# Tuning an antibody Fv against very short patch repair endonuclease

The target is very short patch repair endonuclease from Veillonellaceae, possibly a single domain of it: MARIRSKDTKSEIWLRKKLFAKGYRYRKNVKNVKGHPDAWFSRYNIALFIHGCFWHRHKGGRYAYMPKSRIEFWTDKFQKNVERDQTVRNELEAARIKMLIIWECMIKQMMRQEQYSDEVLNQIEDFL

The starting Fv is: VH: QVQLVQSGAEVKKPGSSVKVSCKASGGSLSNSRVSWVRQAPGQGLEWMGGIIVILEGINYAQKFQGRVTITADESSAYMELSSLRSEDTAVYYCATDDKKTGSRAMAYWGQGTLVTVSS VL: DIQMTQSPSTLSASVGDRVTITCRASQNVDDYLAWYQQKPGKAPNLLIYKASNLYTGVPSRFSGSGSGTEFTLTISSLQPDDLATYYCQQSKKGYTFGQGTKVEVK

Predicted complex (target, then binder):
Amino acid sequence: MARIRSKDTKSEIWLRKKLFAKGYRYRKNVKNVKGHPDAWFSRYNIALFIHGCFWHRHKGGRYAYMPKSRIEFWTDKFQKNVERDQTVRNELEAARIKMLIIWECMIKQMMRQEQYSDEVLNQIEDFL
Amino acid sequence: QVQLVQSGAEVKKPGSSVKVSCKASGGSLSNSRVSWVRQAPGQGLEWMGGIIVILEGINYAQKFQGRVTITADESSAYMELSSLRSEDTAVYYCATDDKKTGSRAMAYWGQGTLVTVSS
Amino acid sequence: DIQMTQSPSTLSASVGDRVTITCRASQNVDDYLAWYQQKPGKAPNLLIYKASNLYTGVPSRFSGSGSGTEFTLTISSLQPDDLATYYCQQSKKGYTFGQGTKVEVK
Repeated sequence: MARIRSKDTKSEIWLRKKLFAKGYRYRKNVKNVKGHPDAWFSRYNIALFIHGCFWHRHKGGRYAYMPKSRIEFWTDKFQKNVERDQTVRNELEAARIKMLIIWECMIKQMMRQEQYSDEVLNQIEDFL
Repeated sequence: QVQLVQSGAEVKKPGSSVKVSCKASGGSLSNSRVSWVRQAPGQGLEWMGGIIVILEGINYAQKFQGRVTITADESSAYMELSSLRSEDTAVYYCATDDKKTGSRAMAYWGQGTLVTVSS
Repeated sequence: DIQMTQSPSTLSASVGDRVTITCRASQNVDDYLAWYQQKPGKAPNLLIYKASNLYTGVPSRFSGSGSGTEFTLTISSLQPDDLATYYCQQSKKGYTFGQGTKVEVK
């Protein structure tokens, strides 16, 4: 299944470089794991997903606004994306694959604020 | 100071499911690890699973894998246990860490929810 | 899964006694070890985190020691209020509780 984006974003590259620098090894953009995770940590059986806040409807995120026109179209499209995200989680859990979600707005904040970055990275490391 | 308030006691039939809620007040769950722990009558504490809320990162104890579903948002956490059996009769607790400790220890506990599974 | 074994299962002691409870992990958990107190009918309370750190508000008669696979909770001078069941818990990989130690005060 194709991802919404075909290229790595600045945020995605930054996060992956941070994890690599901390000694974590993964395969990126693996297509044979359900949901096509952005990073696959095979040693830990963990799939990492980087979600764009607009498309995946990050509640409380500043980028999850509702477009002003074609409200019915966007409502239906967003609903289907949220349902797909839940289906992917359900399928990964059934396969005993653990899942992490990092929102793009979180990565942008990590890039601006070192203390926040350290907090989030510590929580990722505690999960791995 | 975070306080955890759980949903009320439930009586369930074998084969059914139960969903216990855990609401945070006086703070947010966003930066918390939320765990679910149960205790059968006269027995010890048993960890069922937990979630790192901001990462939506979920771990289940092997014993409960496939029967338990844990979810959370910034204000509430939920645990659903399916295919209930009489041995699932227990008090179910939610618990969170205290970030000031820099540890995974469970500092804040809900009051417990008694779930009774009987024919 | 990492197994946690406590000893003794039950102990009875007099007010003023030094009480020691031990906890053994089946594999190394570093200092990812906590101790909890649970009184009848109540939720557990955190006593010790990271093997040896006293949690806020816990009386100084409680102390923890150890690392790796062997851990000890000590009550330097047992008080009537210490009637409870005590649990150790590892948090290195998932969470596992010991089976508990019931402390009775004479």

The site combines a target strand (K98 to W103), helical residues including R89, E93, M106 and E119 to F127, and the loop residue R96. CDR-H2 supplies most of the starting contacts, while VH R33 and R104 form salt bridges with target D126. Numbering is sequential along each chain. All structures and binding effects here come from computation, not measurement.

## CDR-H2 and its neighbouring VH loops

If VH I54E and G57S are introduced, the predicted verdict for binding is severe impairment. Originally VH I54 packs against target M106, and VH G57 just grazes target M99, L100 and F127. The variant has no reliable docked arrangement, so its new contacts are unknown. A charge beside methionine or a polar group near those hydrophobic residues could be responsible. The starting design remains the running best.

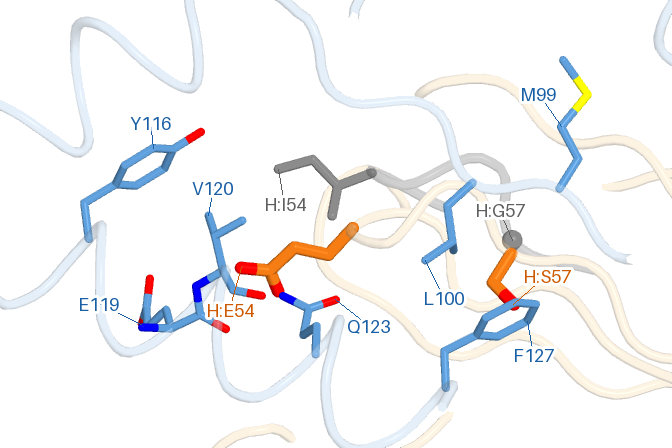
VH I54E and G57S are overlaid on the earlier pose near target M99, L100, V120, Q123 and F127, with old side chains gray, new ones orange and target residues blue. Here and below, any dashes link polar atoms that lie close in one sampled model; the text counts only contacts that most of the models share.

Applied to this binder, VH N59S with S103R is predicted to be beneficial. VH N59 hydrogen-bonds to target K98 and packs against K98 and F127, whereas serine only brushes them. VH S103 has no steady contact, but arginine reaches target Q123 and packs there. The salt bridge from VH R33 to target D126 disappears. The arginine's reach may outweigh these losses, although neither mutation is tested alone. Both are carried forward.

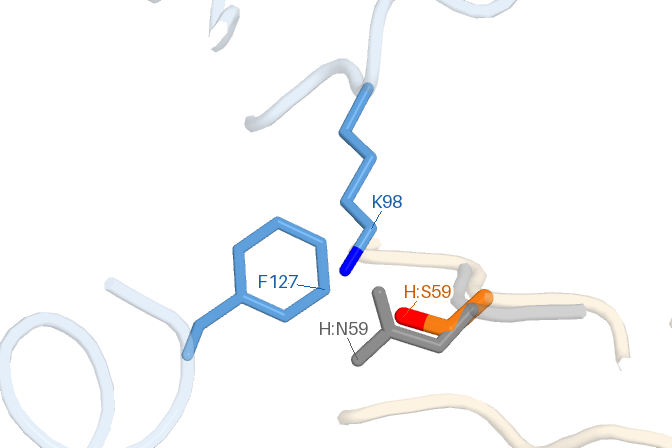
VH N59S is shown with target K98 and F127.

Introduced into the running best, VH G57L with R104K produces a large predicted loss in binding, and no credible complex emerges. Leucine adds considerable bulk where glycine lies close to target M99, L100 and F127. Lysine keeps the charge that VH R104 uses to pair with target D126, but offers different hydrogen-bond geometry. Either could be at fault, and both are dropped.

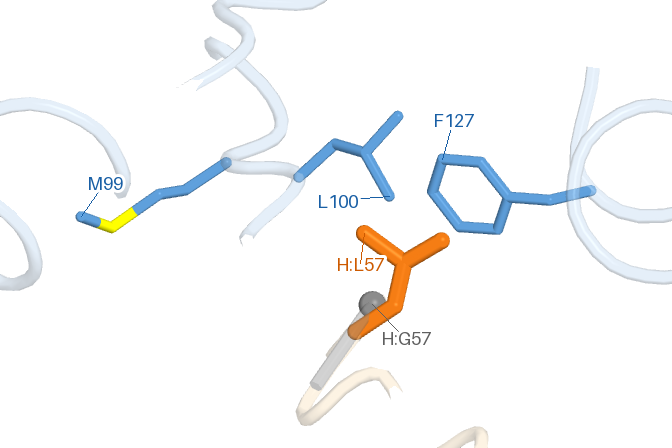
VH G57L is shown with target M99, L100 and F127.

With VH L55F, I58L and S59N in place, modelled binding falls sharply. VH L55 sits among target L100, I102, Q123 and I124 and makes a backbone-to-backbone hydrogen bond with target I101. VH I58 and S59 touch the target only lightly, and S59N simply restores the starting residue. The variant cannot be placed with confidence, perhaps because a rigid phenyl ring fits poorly in the leucine's space. None of the three is kept.

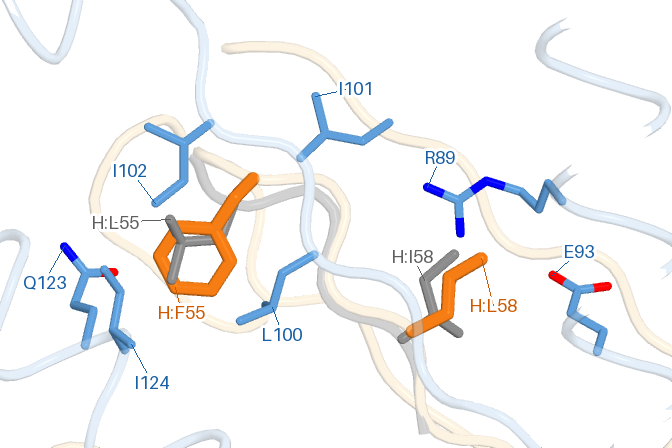
VH L55F and I58L are shown with target R89, E93, L100, I101, I102, Q123 and I124.

The VH N31D, I54Y and R103K variant is predicted to underperform the running best by a wide margin. All three original residues meet target Q123: VH N31 faintly, R103 by packing, and I54 while also packing against target M106. No dependable pose shows what replaces these contacts. Tyrosine may be too large, aspartate may be repelled by nearby target E119, or lysine may pack less well than arginine. The variant is set aside.

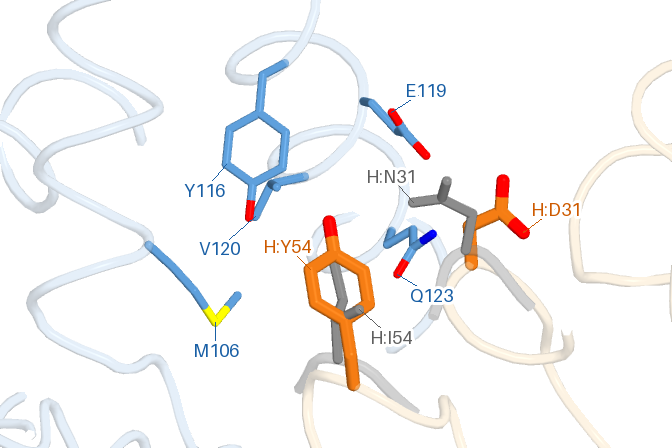
VH I54Y and N31D are shown with target M106, Y116, E119, V120 and Q123.

## CDR-L2 and the VH contact surface

Carrying VL N53S, the modelled complex appears about as stable as the running best. Neither asparagine nor serine makes steady contact with the target from this CDR-L2 position. Elsewhere, VH I58 begins to pack against target R89, with no evident net benefit. The running best is unchanged.

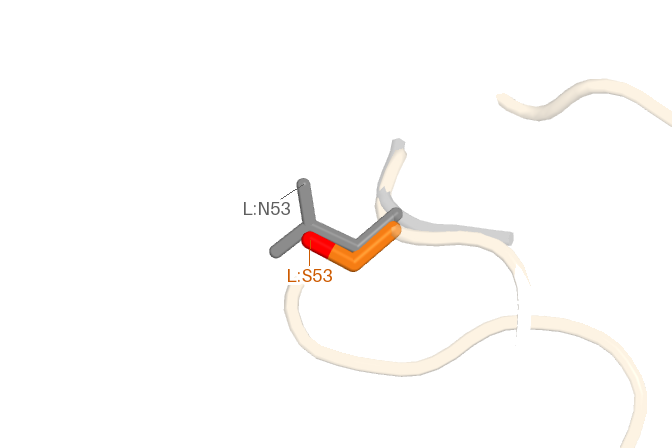
VL N53S is shown, with no target residue near enough to draw.

If VH G57I and K99I are introduced, binding is expected to be badly impaired, and the Fv finds no convincing position on the target. Branched isoleucine may crowd the target M99, L100 and F127 surface that glycine skims. In CDR-H3, VH K99 has only marginal contact with target E119, but removing its charge could also cost some attraction. Neither mutation is retained.

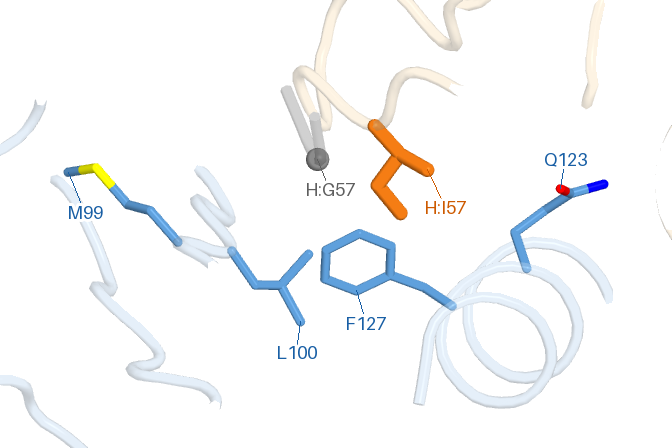
VH G57I is shown with target M99, L100, Q123 and F127.

Applied to the running best, VH I52R with L55R is predicted to be highly detrimental. VH I52 packs against target Q123 and F127, next to where VH L55 meets target L100, I102 and I124. The variant yields no trustworthy pose. A likely reason is that long, charged side chains are costly to bury in this largely hydrophobic patch. Both are discarded.

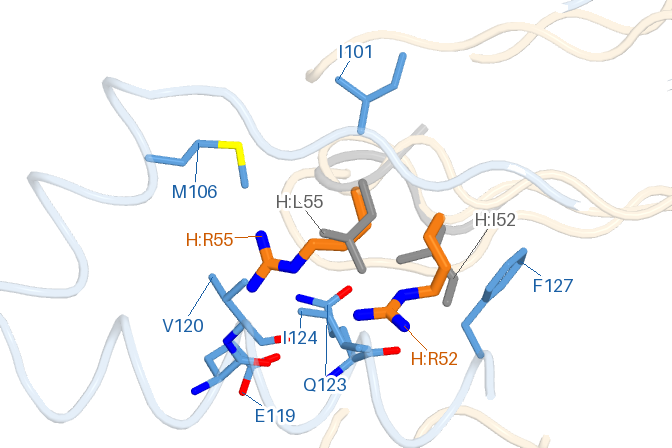
VH L55R and I52R are overlaid on the earlier pose near target I101, M106, E119, V120, Q123, I124 and F127.

Introduced together, VH S30F, G57E and R103W produce a steep loss in computed binding and leave the docking uncertain. VH S30 has no steady contact to lose. Glutamate brings both size and charge to the glycine's hydrophobic surroundings. Tryptophan replaces the arginine that packs against target Q123, removing a positive charge near target E119 and D126. The blame cannot be divided, and the running best stands.

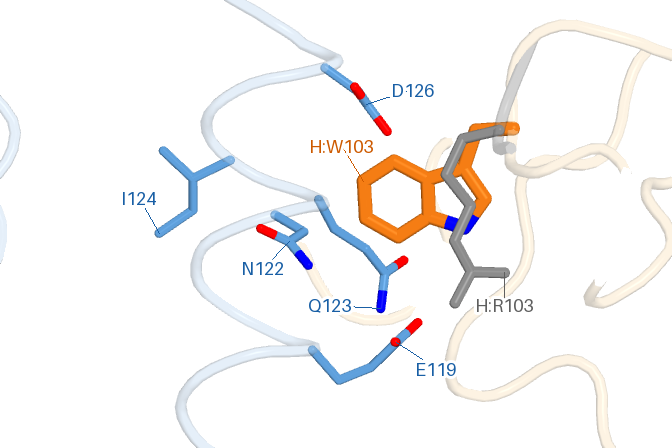
VH R103W is overlaid on the earlier pose near target E119, N122, Q123, I124 and D126.

## The M106 and F127 contacts and the surrounding loops

With VH I54L, VL D30N and VL N53S in place, predicted binding rises. VH L54 packs against target M106 and Q123 just as isoleucine does, and neither VL position has steady contact before or after. Leucine's different branching might fit better, or removing the VL charge might help at a distance, but the contacts do not settle it. VL N53S alone was neutral earlier. All three enter the running best.

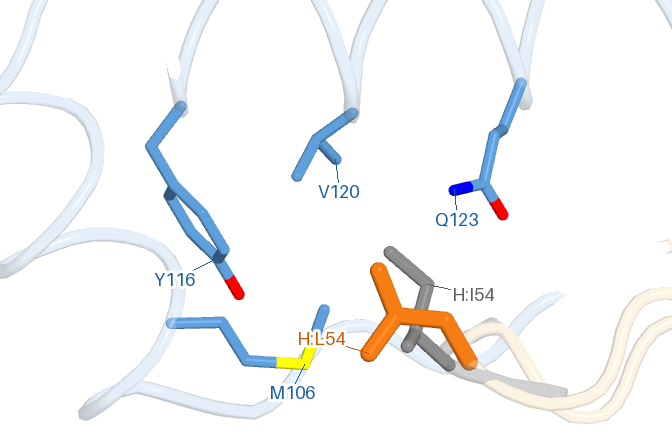
VH I54L is shown with target M106, Y116, V120 and Q123.

The VH G57P and R103K variant is expected to underperform the running best badly, and it has no well-defined bound pose. By now VH R103 forms a salt bridge with target E119 and packs against Q123 and D126, a spread that lysine may not reproduce. Proline restricts the backbone and could distort CDR-H2 where glycine passes target M99, L100 and F127. Both are left behind.

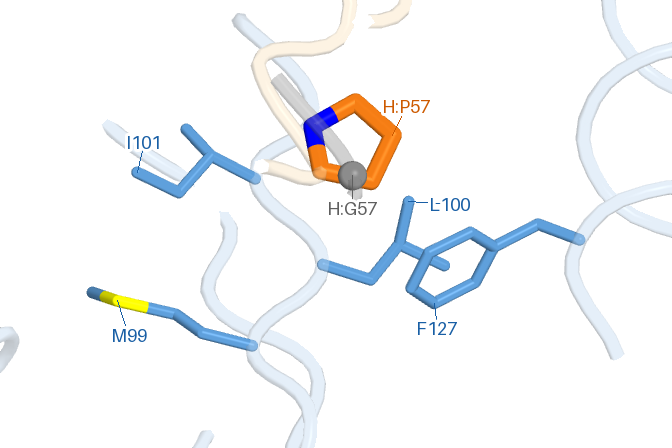
VH G57P is shown with target M99, L100, I101 and F127.

Carrying VH I58L alone, the modelled complex appears less stable than the running best. Isoleucine lightly touches target R89, E93, K98, M99 and F127, while leucine reaches only K98, M99 and F127. VH R104 also stops packing against target D126. Even this conservative swap matters, possibly because isoleucine's branch near the backbone helps position the loop. VH I58 stays.

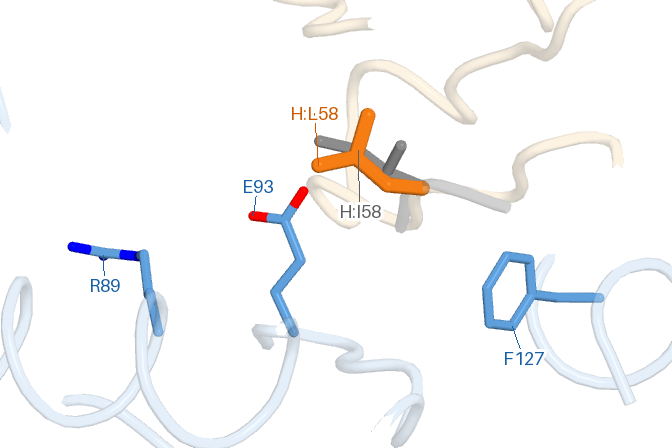
VH I58L is shown with target R89, E93 and F127.

If VH G57A, D97P and D98S are introduced, the predicted verdict is essentially no change. Alanine turns glycine's glancing contact into packing against target L100 and F127, but VH L55 loses its own packing against L100. The two CDR-H3 positions make no steady contact in either form. There seems to be room for a methyl group at VH 57, though perhaps at a neighbour's expense. The variant is not adopted.

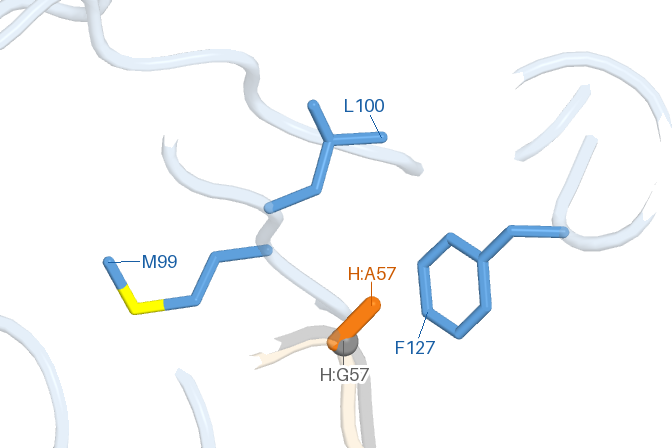
VH G57A is shown with target M99, L100 and F127.

## CDR-L3

Applied to the running best, VL Y95F is predicted to be beneficial for binding. It removes a hydroxyl group and keeps the aromatic ring. Neither residue makes steady contact with the target, so the contacts do not explain the gain, although an indirect effect on VH and VL packing is conceivable. The mutation is kept.

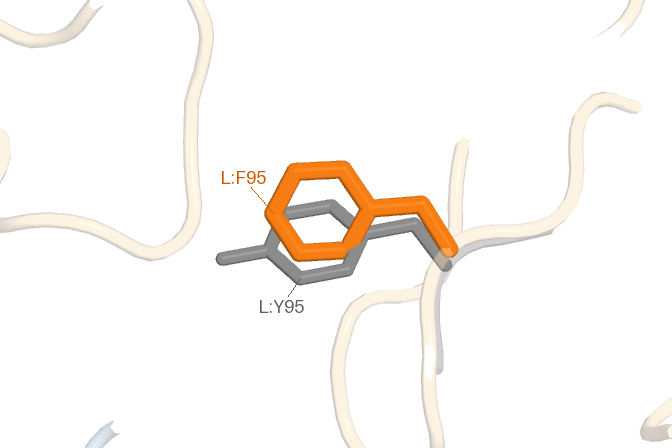
VL Y95F is shown, with no target residue within drawing range.

## What this target wants

The overall best design carries VH I54L, N59S and S103R with VL D30N, N53S and Y95F. It has a confidently modelled interface and is predicted to bind far better than the start.

Its sequence is: VH: QVQLVQSGAEVKKPGSSVKVSCKASGGSLSNSRVSWVRQAPGQGLEWMGGIIVLLEGISYAQKFQGRVTITADESSAYMELSSLRSEDTAVYYCATDDKKTGRRAMAYWGQGTLVTVSS VL: DIQMTQSPSTLSASVGDRVTITCRASQNVNDYLAWYQQKPGKAPNLLIYKASSLYTGVPSRFSGSGSGTEFTLTISSLQPDDLATYYCQQSKKGFTFGQGTKVEVK

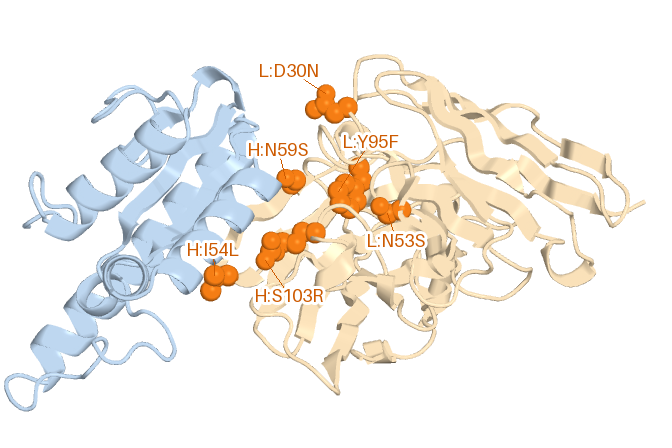
The whole final complex is shown with the target pale blue, the binder pale orange and the side chains that differ from the start as orange spheres.

The predictions favor an aliphatic CDR-H2 at the centre of the interface. VH I52 covers target Q123, D126 and F127, and VH L54 meets target M106 and Q123. VH L55 packs against target L100, Q123 and I124 while pairing with the I101 backbone. Isoleucine is preferred to leucine at VH 58, and glycine or alanine suits VH 57.

Around that centre, they favor polar and charged side chains. VH R103 forms salt bridges with target E119 and D126, and VH R104 pairs with D126 and hydrogen-bonds to the E125 backbone. Further hydrogen bonds link VH N31 to target Q123, VH R33 to the target D126 backbone, VH E56 to target R89 and W103, and VH Q65 to the target E93 backbone. VL makes no steady contact, yet it can still shift predicted binding.

The predictions argue against charged residues at VH 52, 54 and 55, aromatic rings at VH 54 and 55, anything larger than alanine at VH 57, and replacing either CDR-H3 arginine. Each of these appears only alongside other mutations, so they are cautions drawn from the pattern rather than isolated effects.